Student: A single tryptophan, the only one in the target, sits in a loop at the binding site. The target is a colicin D immunity protein domain-containing protein from Aneurinibacillus, and the design is a 92-residue minibinder.

Target sequence: MNEEMKKLIQKYLNNEIDIESFSYDFPSLVYDWKHDDVPEEIVDAVGDISEACCNYEPNDDIRAEDEMYLNEKQVRKITEEKYNLILNLGKK

Starting binder: NELKEVVEELVEEAKGMSHKELRAFVREYMRDELEEVEELLEKYLEAKEAGDEDAKKLRKQFRFASWGFNFLVKILLRMIRAALAAEEAAAQ

Folding the sequences together gives this model.
């Protein structure tokens, strides 16, 4: 995970940007991300955050149409869990 | 070449569609991109079953193609819905 991605996650978790902005900006960074030298577990964790962002749907009626859609609480939880996983993989 | 131009082309046809219909409409518009993702999935599964050393590389390629496709669908759906909502509000 590069520094730009890390800063964006930190801004979101610190409430400096909202879910709407984060749910578009983070997948955009992942779309262009060069990850050839990145450990697979980190790539997967970053991808899981991006996938959660892509599945974010704030409209309750639309979200009820498909179990794949997530509300903000679900996206935030996944982002926190996967970010902590990434940080722990970097320790040692 | 901007997504705004694509949205302008699709909005008139999208009028009156339910969410499920609209999602299917966008996915059909992006049929060639979806087929590429499905081909990568097939290649990955074949390599994984055979124990091919390329399986890890194919998995990464598939996951990134899938994330890119899902991101573009998310963008188009949101932009089309916003355009439809704006037209409806202006008509009142």
């Amino acid at each position: 995970m590069n520094e730009e991605m890390k800063k964006l996650i930190q801004k979101y978790l610190n409430n400096e940007i909202d879910i709407e902005s984060f749910s578009y900006d983070f997948p955009s960074l992942v779309y262009d991300w060069k990850h050839d030298d990145v450990p697979e577990e980190i790539v997967d964790a970053v991808g899981d955050i991006s996938e959660a962002c892509c599945n974010y749907e704030p409209n309750d009626d639309i979200r009820a149409e498909d179990e794949m859609y997530l509300n903000e609480k679900q996206v935030r939880k996944i982002t926190e869990e996967k970010y902590n996983l990434i940080l722990n993989l970097g320790k040692k | 070449n901007e997504l705004k131009e694509v949205v302008e082309e699709l909005v008139e046809e999208a009028k009156g569609m339910s969410h499920k219909e609209l999602r299917a409409f966008v996915r059909e518009y992006m049929r060639d991109e979806l087929e590429e993702v499905e081909e990568l999935l097939e290649k990955y599964l074949e390599a994984k079953e055979a124990g091919d050393e390329d399986a890890k590389k194919l998995r990464k390629q598939f996951r990134f193609a899938s994330w890119g496709f899902n991101f573009l669908v998310k963008i188009l759906l949101r932009m089309i819905r916003a355009a439809l909502a704006a037209e409806e509000a202006a008509a009142q």

How is a mutation in the binder judged?

Tutor: Each effect comes from comparing predicted interfaces, so structures and outcomes alike are computed, not measured. Every step mutates the current lead, meaning the best design so far, and is compared with it.

Student: Is binding better after p.His19Lys, or not?

Tutor: Not better; it's predicted to be about the same. His19, on binder helix 2, rests against the target's Ile62 and Glu65 and hydrogen-bonds to its Tyr69. Lysine only grazes the target's Asn59 and Ile62. However, the binder's Arg23 picks up a hydrogen bond to Tyr69, which may compensate. The starting design remains the current lead.

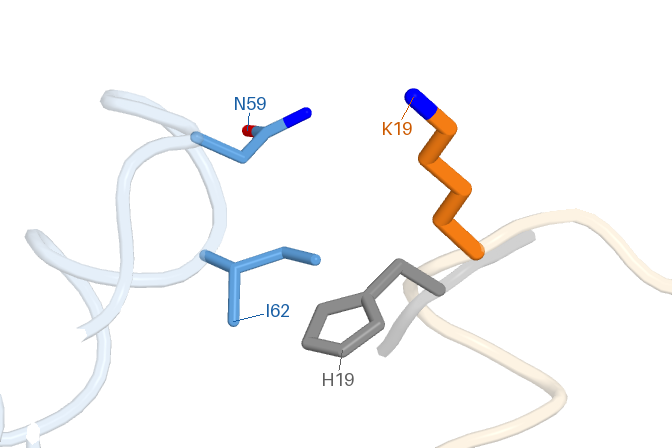
Close-up of p.His19Lys with the old binder laid onto the new pose, showing the old side chain in gray, the new one in orange, and target Asn59 and Ile62 in blue. In every panel, a dashed line is a polar contact in that particular model; the text follows the consensus of the predictions, so the two can differ.

Student: Assuming the p.Phe71Leu variant were built, would it beat the current lead at binding the target?

Tutor: Probably not; they're predicted to be even. Phe71, on binder helix 3, lies against the target's Tyr24, Pro27, Ser28 and Cys54. The smaller leucine keeps only Pro27 and Ser28, so a hydrophobic side chain covering part of this patch seems to be enough.

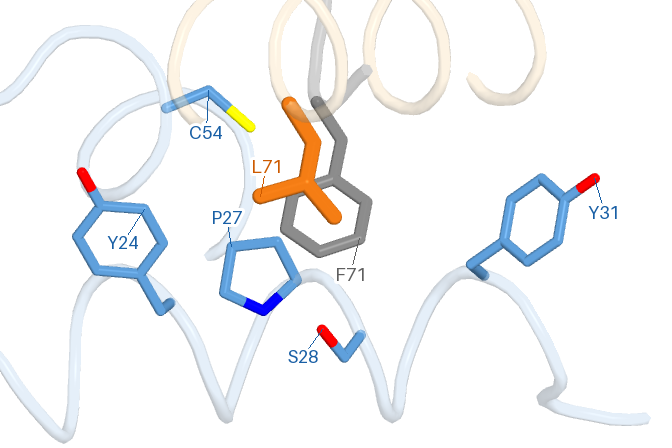
The p.Phe71Leu mutation beside target Tyr24, Pro27, Ser28, Tyr31 and Cys54.

Student: Does p.Arg63Ser weaken the interaction between the binder and the target?

Tutor: Yes, it weakens the predicted interaction. Arg63, on helix 3, forms salt bridges with the target's Asp44, Asp48 and Glu51, whereas serine makes no lasting contact. A short, neutral side chain probably does too little to complement this acidic patch.

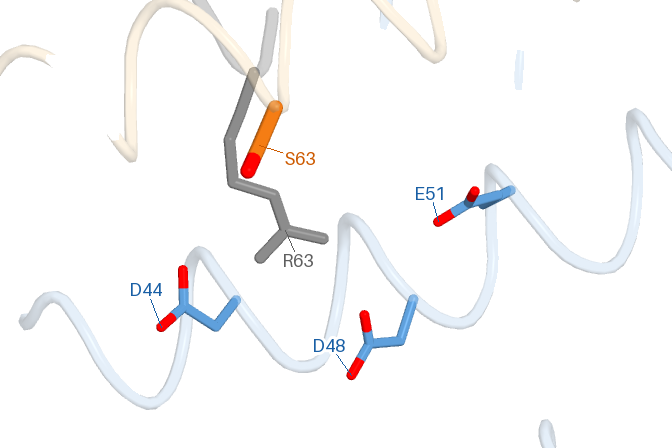
The p.Arg63Ser mutation with target Asp44, Asp48 and Glu51.

Student: So if I introduce p.Lys60Arg, does binding go down?

Tutor: No, predicted binding goes up, by a lot. Lysine at this helix 3 position simply leans on the target's His35. Arginine keeps that contact, hydrogen-bonds to the His35 side chain and to the target backbone at His35 and Val38, touches Val43 and forms a salt bridge with Glu40. Its guanidinium group can donate hydrogen bonds in several directions, which likely suits this loop. This variant becomes the current lead.

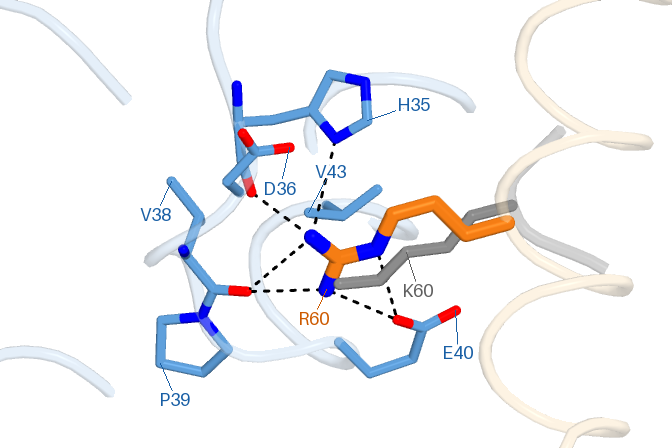
The p.Lys60Arg mutation among target His35, Val38, Glu40 and Val43.

Student: Is binding better after p.Lys4Glu, or not?

Tutor: Not better; the prediction is essentially unchanged. Position 4 is on binder helix 1, and neither residue has a steady contact with the target, which is presumably why reversing the charge matters so little. Lys4 stays.

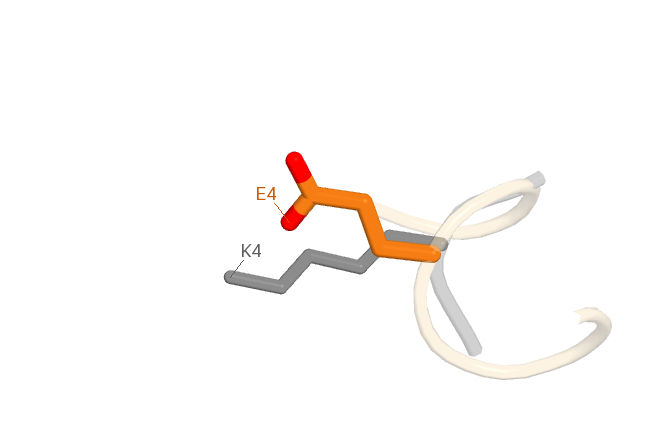
The p.Lys4Glu mutation, with no target residue near enough to draw.

Student: If the p.Arg59His variant were built, would it beat the current lead?

Tutor: Probably not; it's expected to fall far short. From helix 3, Arg59 makes salt bridges to the target's Glu40 and Asp44. Histidine only brushes Glu40. Being shorter and mostly uncharged at neutral pH, it apparently cannot replace arginine between those carboxylates.

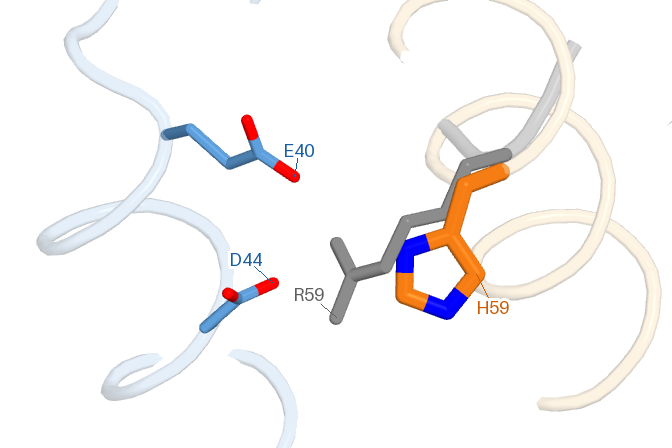
The p.Arg59His mutation with target Glu40 and Asp44.

Student: Does p.Trp67Asn weaken the interaction?

Tutor: Yes, the modelled interaction is weaker. Trp67, on helix 3, lies over the target's Val43 and Gly47, while asparagine touches the target's Glu51 instead. Glycine has no side chain and leaves a hollow on a helix surface, which a broad indole ring probably fills better than a small amide can.

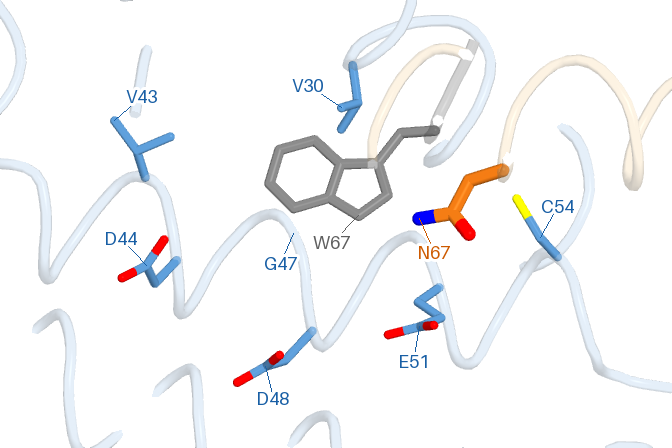
The p.Trp67Asn mutation near target Val43, Gly47 and Glu51.

Student: So if I introduce p.Lys74His, does binding go down?

Tutor: No, it's predicted to go up. Lys74, on helix 3, touches the target's Ser23, Tyr24 and Cys54 and hydrogen-bonds to the backbone of its Cys53. Histidine stays against Cys54 and bonds to the backbones of both Ser23 and Cys54, linking two target helices. The binder's Arg78 also gains bonds to the target's Glu20 and Ser23, so the benefit may come from the whole local network. The mutation joins Arg60 in the current lead.

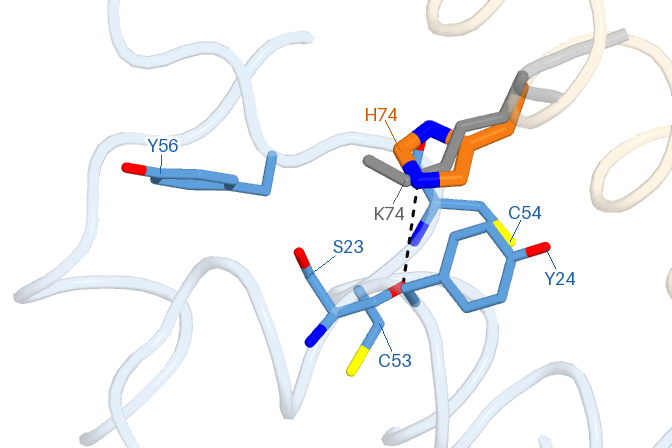
The p.Lys74His mutation among target Ser23, Tyr24, Cys53 and Cys54.

Student: Is binding better after p.Arg63Lys, or not?

Tutor: Better, yes, in the prediction. Arg63 has salt bridges to the target's Asp44 and Asp48 at this point, and lysine holds no steady contact, so the contacts don't explain the gain. Since serine does worse than arginine here, one guess is that a positive charge near the acidic patch helps even without a fixed partner. Lys63 is carried forward with Arg60 and His74.

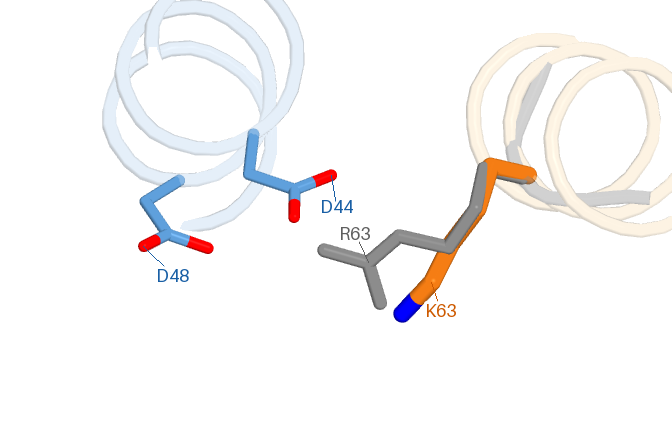
The p.Arg63Lys mutation with target Asp44 and Asp48.

Student: Would a p.Leu45Glu variant beat the current lead at binding?

Tutor: Probably not; they come out even in the prediction. Neither leucine nor glutamate at this helix 2 position engages the target, so the interface seems indifferent to the swap. Leu45 stays.

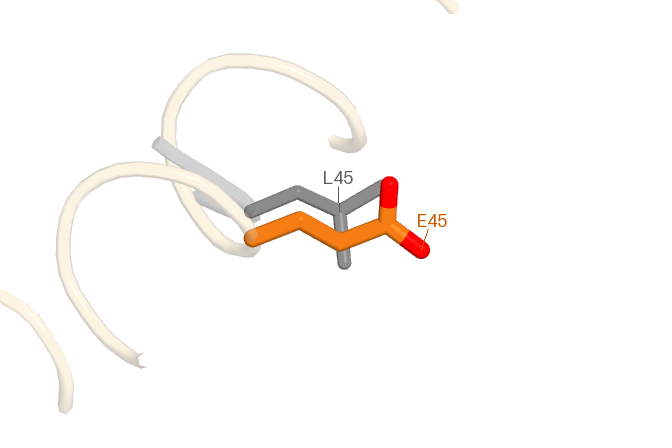
The p.Leu45Glu mutation, with no target residue close enough to be shown.

Student: Does p.Ile75Asp weaken the interaction with the target?

Tutor: Yes, it's predicted to. Ile75, on helix 3, sits against the target's Tyr24. Aspartate does too, but a carboxylate is probably a poorer partner for an aromatic ring. The binder's Arg78 also loses its salt bridge to the target's Glu20, and His74 its bond to the target's Ser23 backbone, so the new charge may unsettle its neighbours.

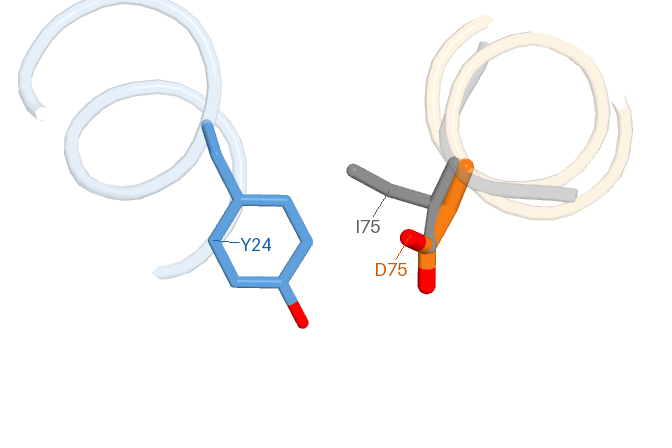
The p.Ile75Asp mutation beside target Tyr24.

Student: If I introduce p.Phe64Met, does binding go down?

Tutor: No, computed binding holds steady. Phe64, on helix 3, nestles against the target's lone tryptophan, Trp33, along with its His35 and Val43. Methionine keeps only His35, and the binder's His74 again loses its bond to Ser23. The contacts don't show why this costs so little, but an aromatic ring appears to be optional here. Phe64 is kept.

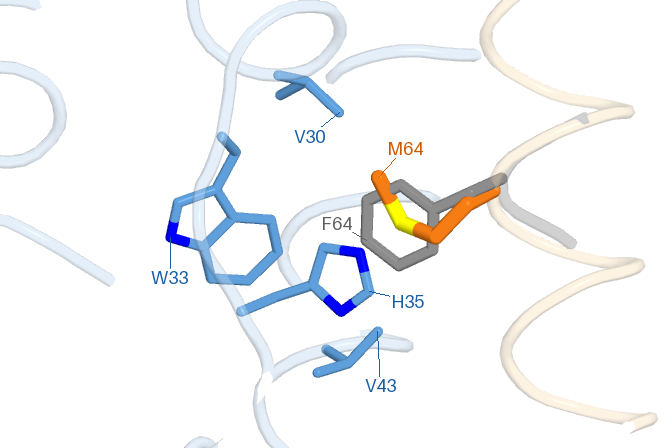
The p.Phe64Met mutation among target Val30, Trp33, His35 and Val43.

Student: Is binding better after p.Ile75Val, or not?

Tutor: Not better; it's modelled as about the same. Valine touches the target's Tyr24 just as isoleucine does, although the binder's Arg78 slips off that ring. Set beside the aspartate result, this suggests that nonpolar character matters more than exact size. Ile75 remains.

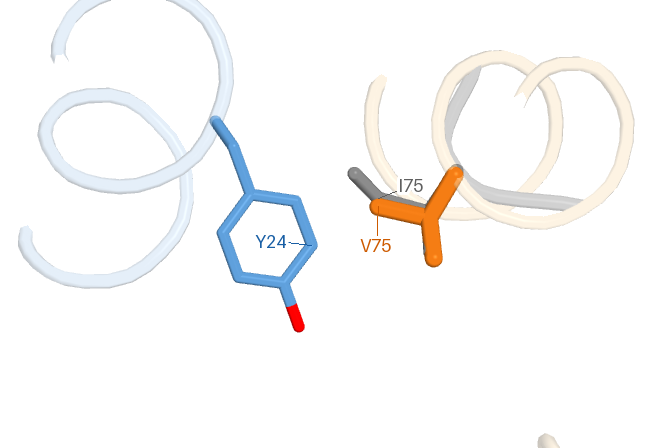
The p.Ile75Val mutation beside target Tyr24.

Student: Assuming the p.Trp67Leu variant were built, would it beat the current lead?

Tutor: Probably not; it's predicted to fall short. Leucine still covers the target's Gly47 and adds Glu51, but gives up tryptophan's contact with Val43. The binder's Arg60 also loses its hydrogen bond to the side chain of the target's His35. With asparagine and leucine both falling behind, the likely need is for a large, flat surface, beyond hydrophobicity alone.

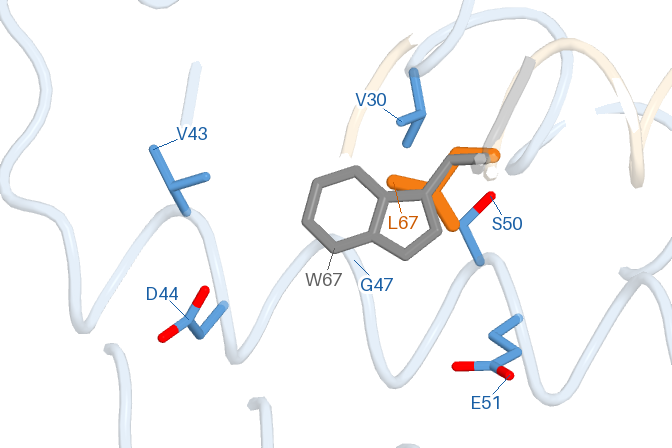
The p.Trp67Leu mutation near target Val43, Gly47 and Glu51.

Student: Does p.Leu72Phe weaken the interaction?

Tutor: No, the predicted interaction is essentially unaffected. Leucine and phenylalanine at this helix 3 position both meet the target's Tyr31. The larger ring finds no new partner, which may be why it adds nothing. Leu72 stays.

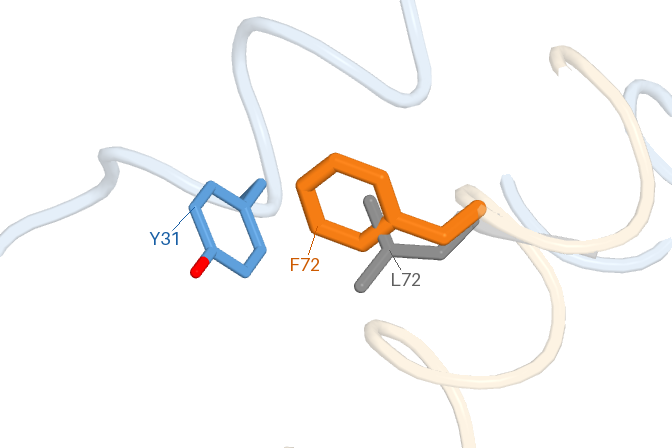
The p.Leu72Phe mutation beside target Tyr31.

Student: So if I introduce p.His74Arg, does binding go down?

Tutor: No, it's expected to hold steady. Like histidine, arginine bonds to the target's Ser23 backbone and touches Cys54. It trades the Cys54 backbone bond for one to Cys53, and adds contacts with the target's Ser23 and Tyr24. Meanwhile the binder's Arg78 loses hydrogen bonds, and its Arg81 loses a salt bridge to the target's Glu57. The gains and losses plausibly cancel, and His74 is kept.

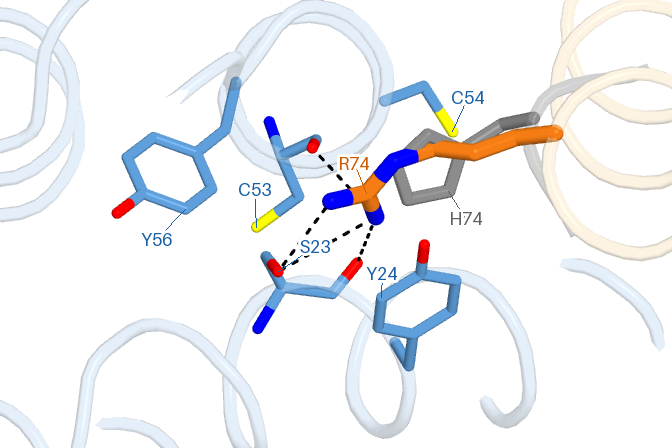
The p.His74Arg mutation among target Ser23, Tyr24, Cys53 and Cys54.

Student: Is binding better after p.Arg60Met, or not?

Tutor: It's not; it's predicted to be worse. Methionine rests against the target's Glu40 and Val43, but arginine's hydrogen bonds to His35 and Val38 are gone, as is the salt bridge to Glu40. Nonpolar contact seems unable to make up for that polar network.

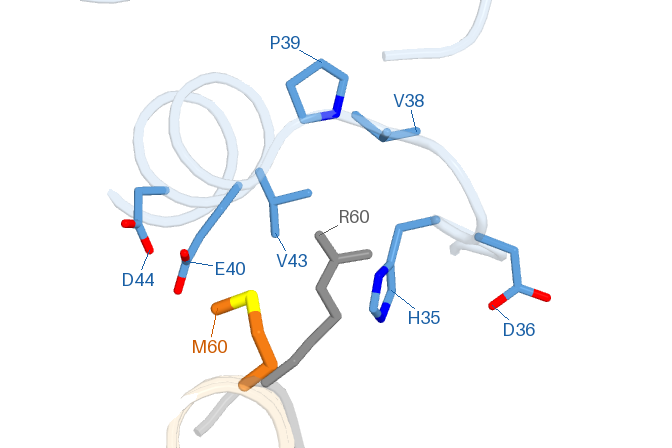
The p.Arg60Met mutation among target His35, Val38, Glu40 and Val43.

Student: Would a p.Arg60Lys variant beat the current lead?

Tutor: Probably not; predicted binding falls far short. The restored lysine touches and hydrogen-bonds to the target's His35, but misses its Val38 backbone and Glu40. Positive charge alone therefore looks insufficient, and arginine's reach and geometry are the likely advantage. The contacts leave it unclear why lysine costs more than methionine.

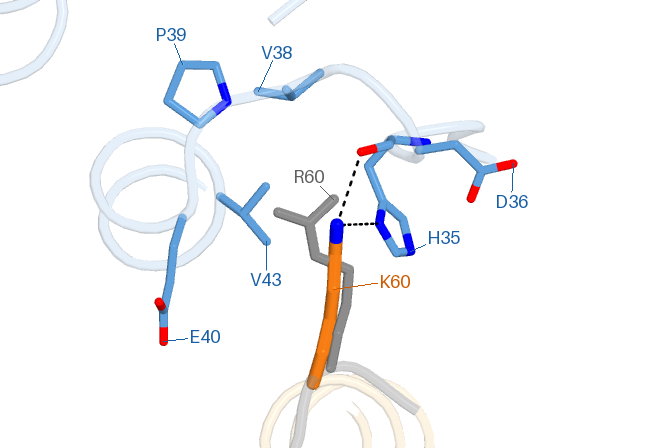
The p.Arg60Lys mutation among target His35, Val38, Glu40 and Val43.

Student: Does p.Arg59Tyr weaken the interaction?

Tutor: Yes, the computed interaction weakens. Tyrosine finds no stable contact, and arginine's salt bridges to the target's Glu40 and Asp44 disappear. The binder's Lys63 takes up both acids, yet the variant still trails. As with histidine, this points to a need for a long, positively charged side chain at position 59 itself.

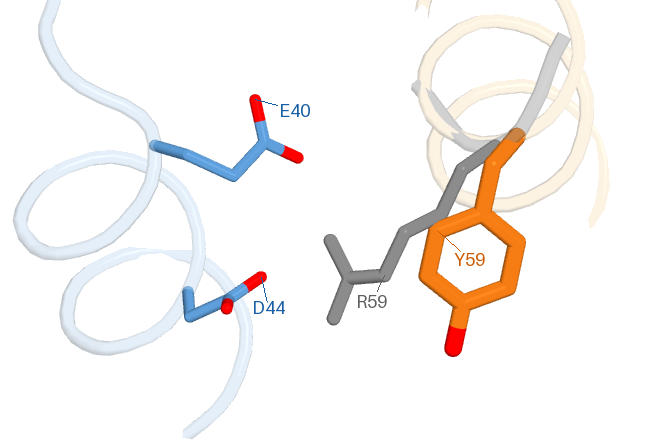
The p.Arg59Tyr mutation with target Glu40 and Asp44.

Student: Which design is best overall?

Tutor: The one carrying p.Lys60Arg, p.Arg63Lys and p.Lys74His. It's predicted to bind far better than the starting design, and its interface is modelled with confidence.

Final binder: NELKEVVEELVEEAKGMSHKELRAFVREYMRDELEEVEELLEKYLEAKEAGDEDAKKLRRQFKFASWGFNFLVHILLRMIRAALAAEEAAAQ

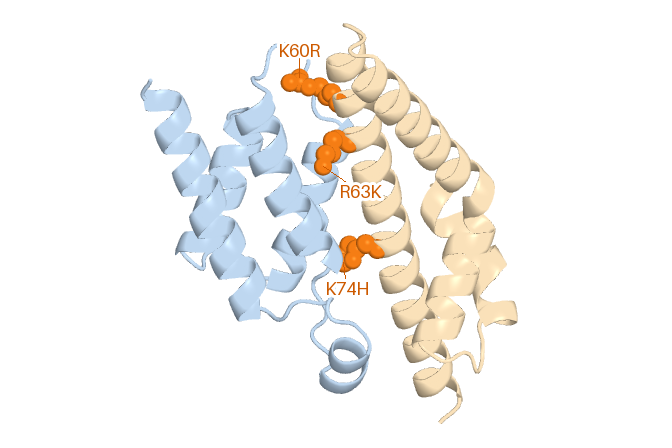
The whole final complex, with the target in pale blue, the binder in pale orange, and the side chains that differ from the start as orange spheres.

Student: What does this target want from a binder?

Tutor: The predictions favor an interface carried mainly by binder helix 3, with two adjacent arginines. Arg59 pairs with the target's Glu40 and Asp44, while Arg60 grips the target's loop at His35 and Val38 and also reaches Glu40. At binder position 63 they prefer lysine to arginine, and arginine to serine. At 67 they favor tryptophan, spread over the target's Val43 and Gly47.

Further along the binder, histidine or arginine at 74 can hydrogen-bond to the backbone of two target helices, and isoleucine or valine at 75 suits the target's Tyr24. Positions 64, 71 and 72 each tolerate the one hydrophobic replacement tried. The binder's Arg78 and Arg81 pair with the target's Glu20 and Glu57, though no step tests them directly.

The predictions argue against lysine or methionine at 60, histidine or tyrosine at 59, serine at 63, a smaller side chain at 67 and a negative charge at 75. The mutations away from the interface, at 4 and 45, bring no predicted gain.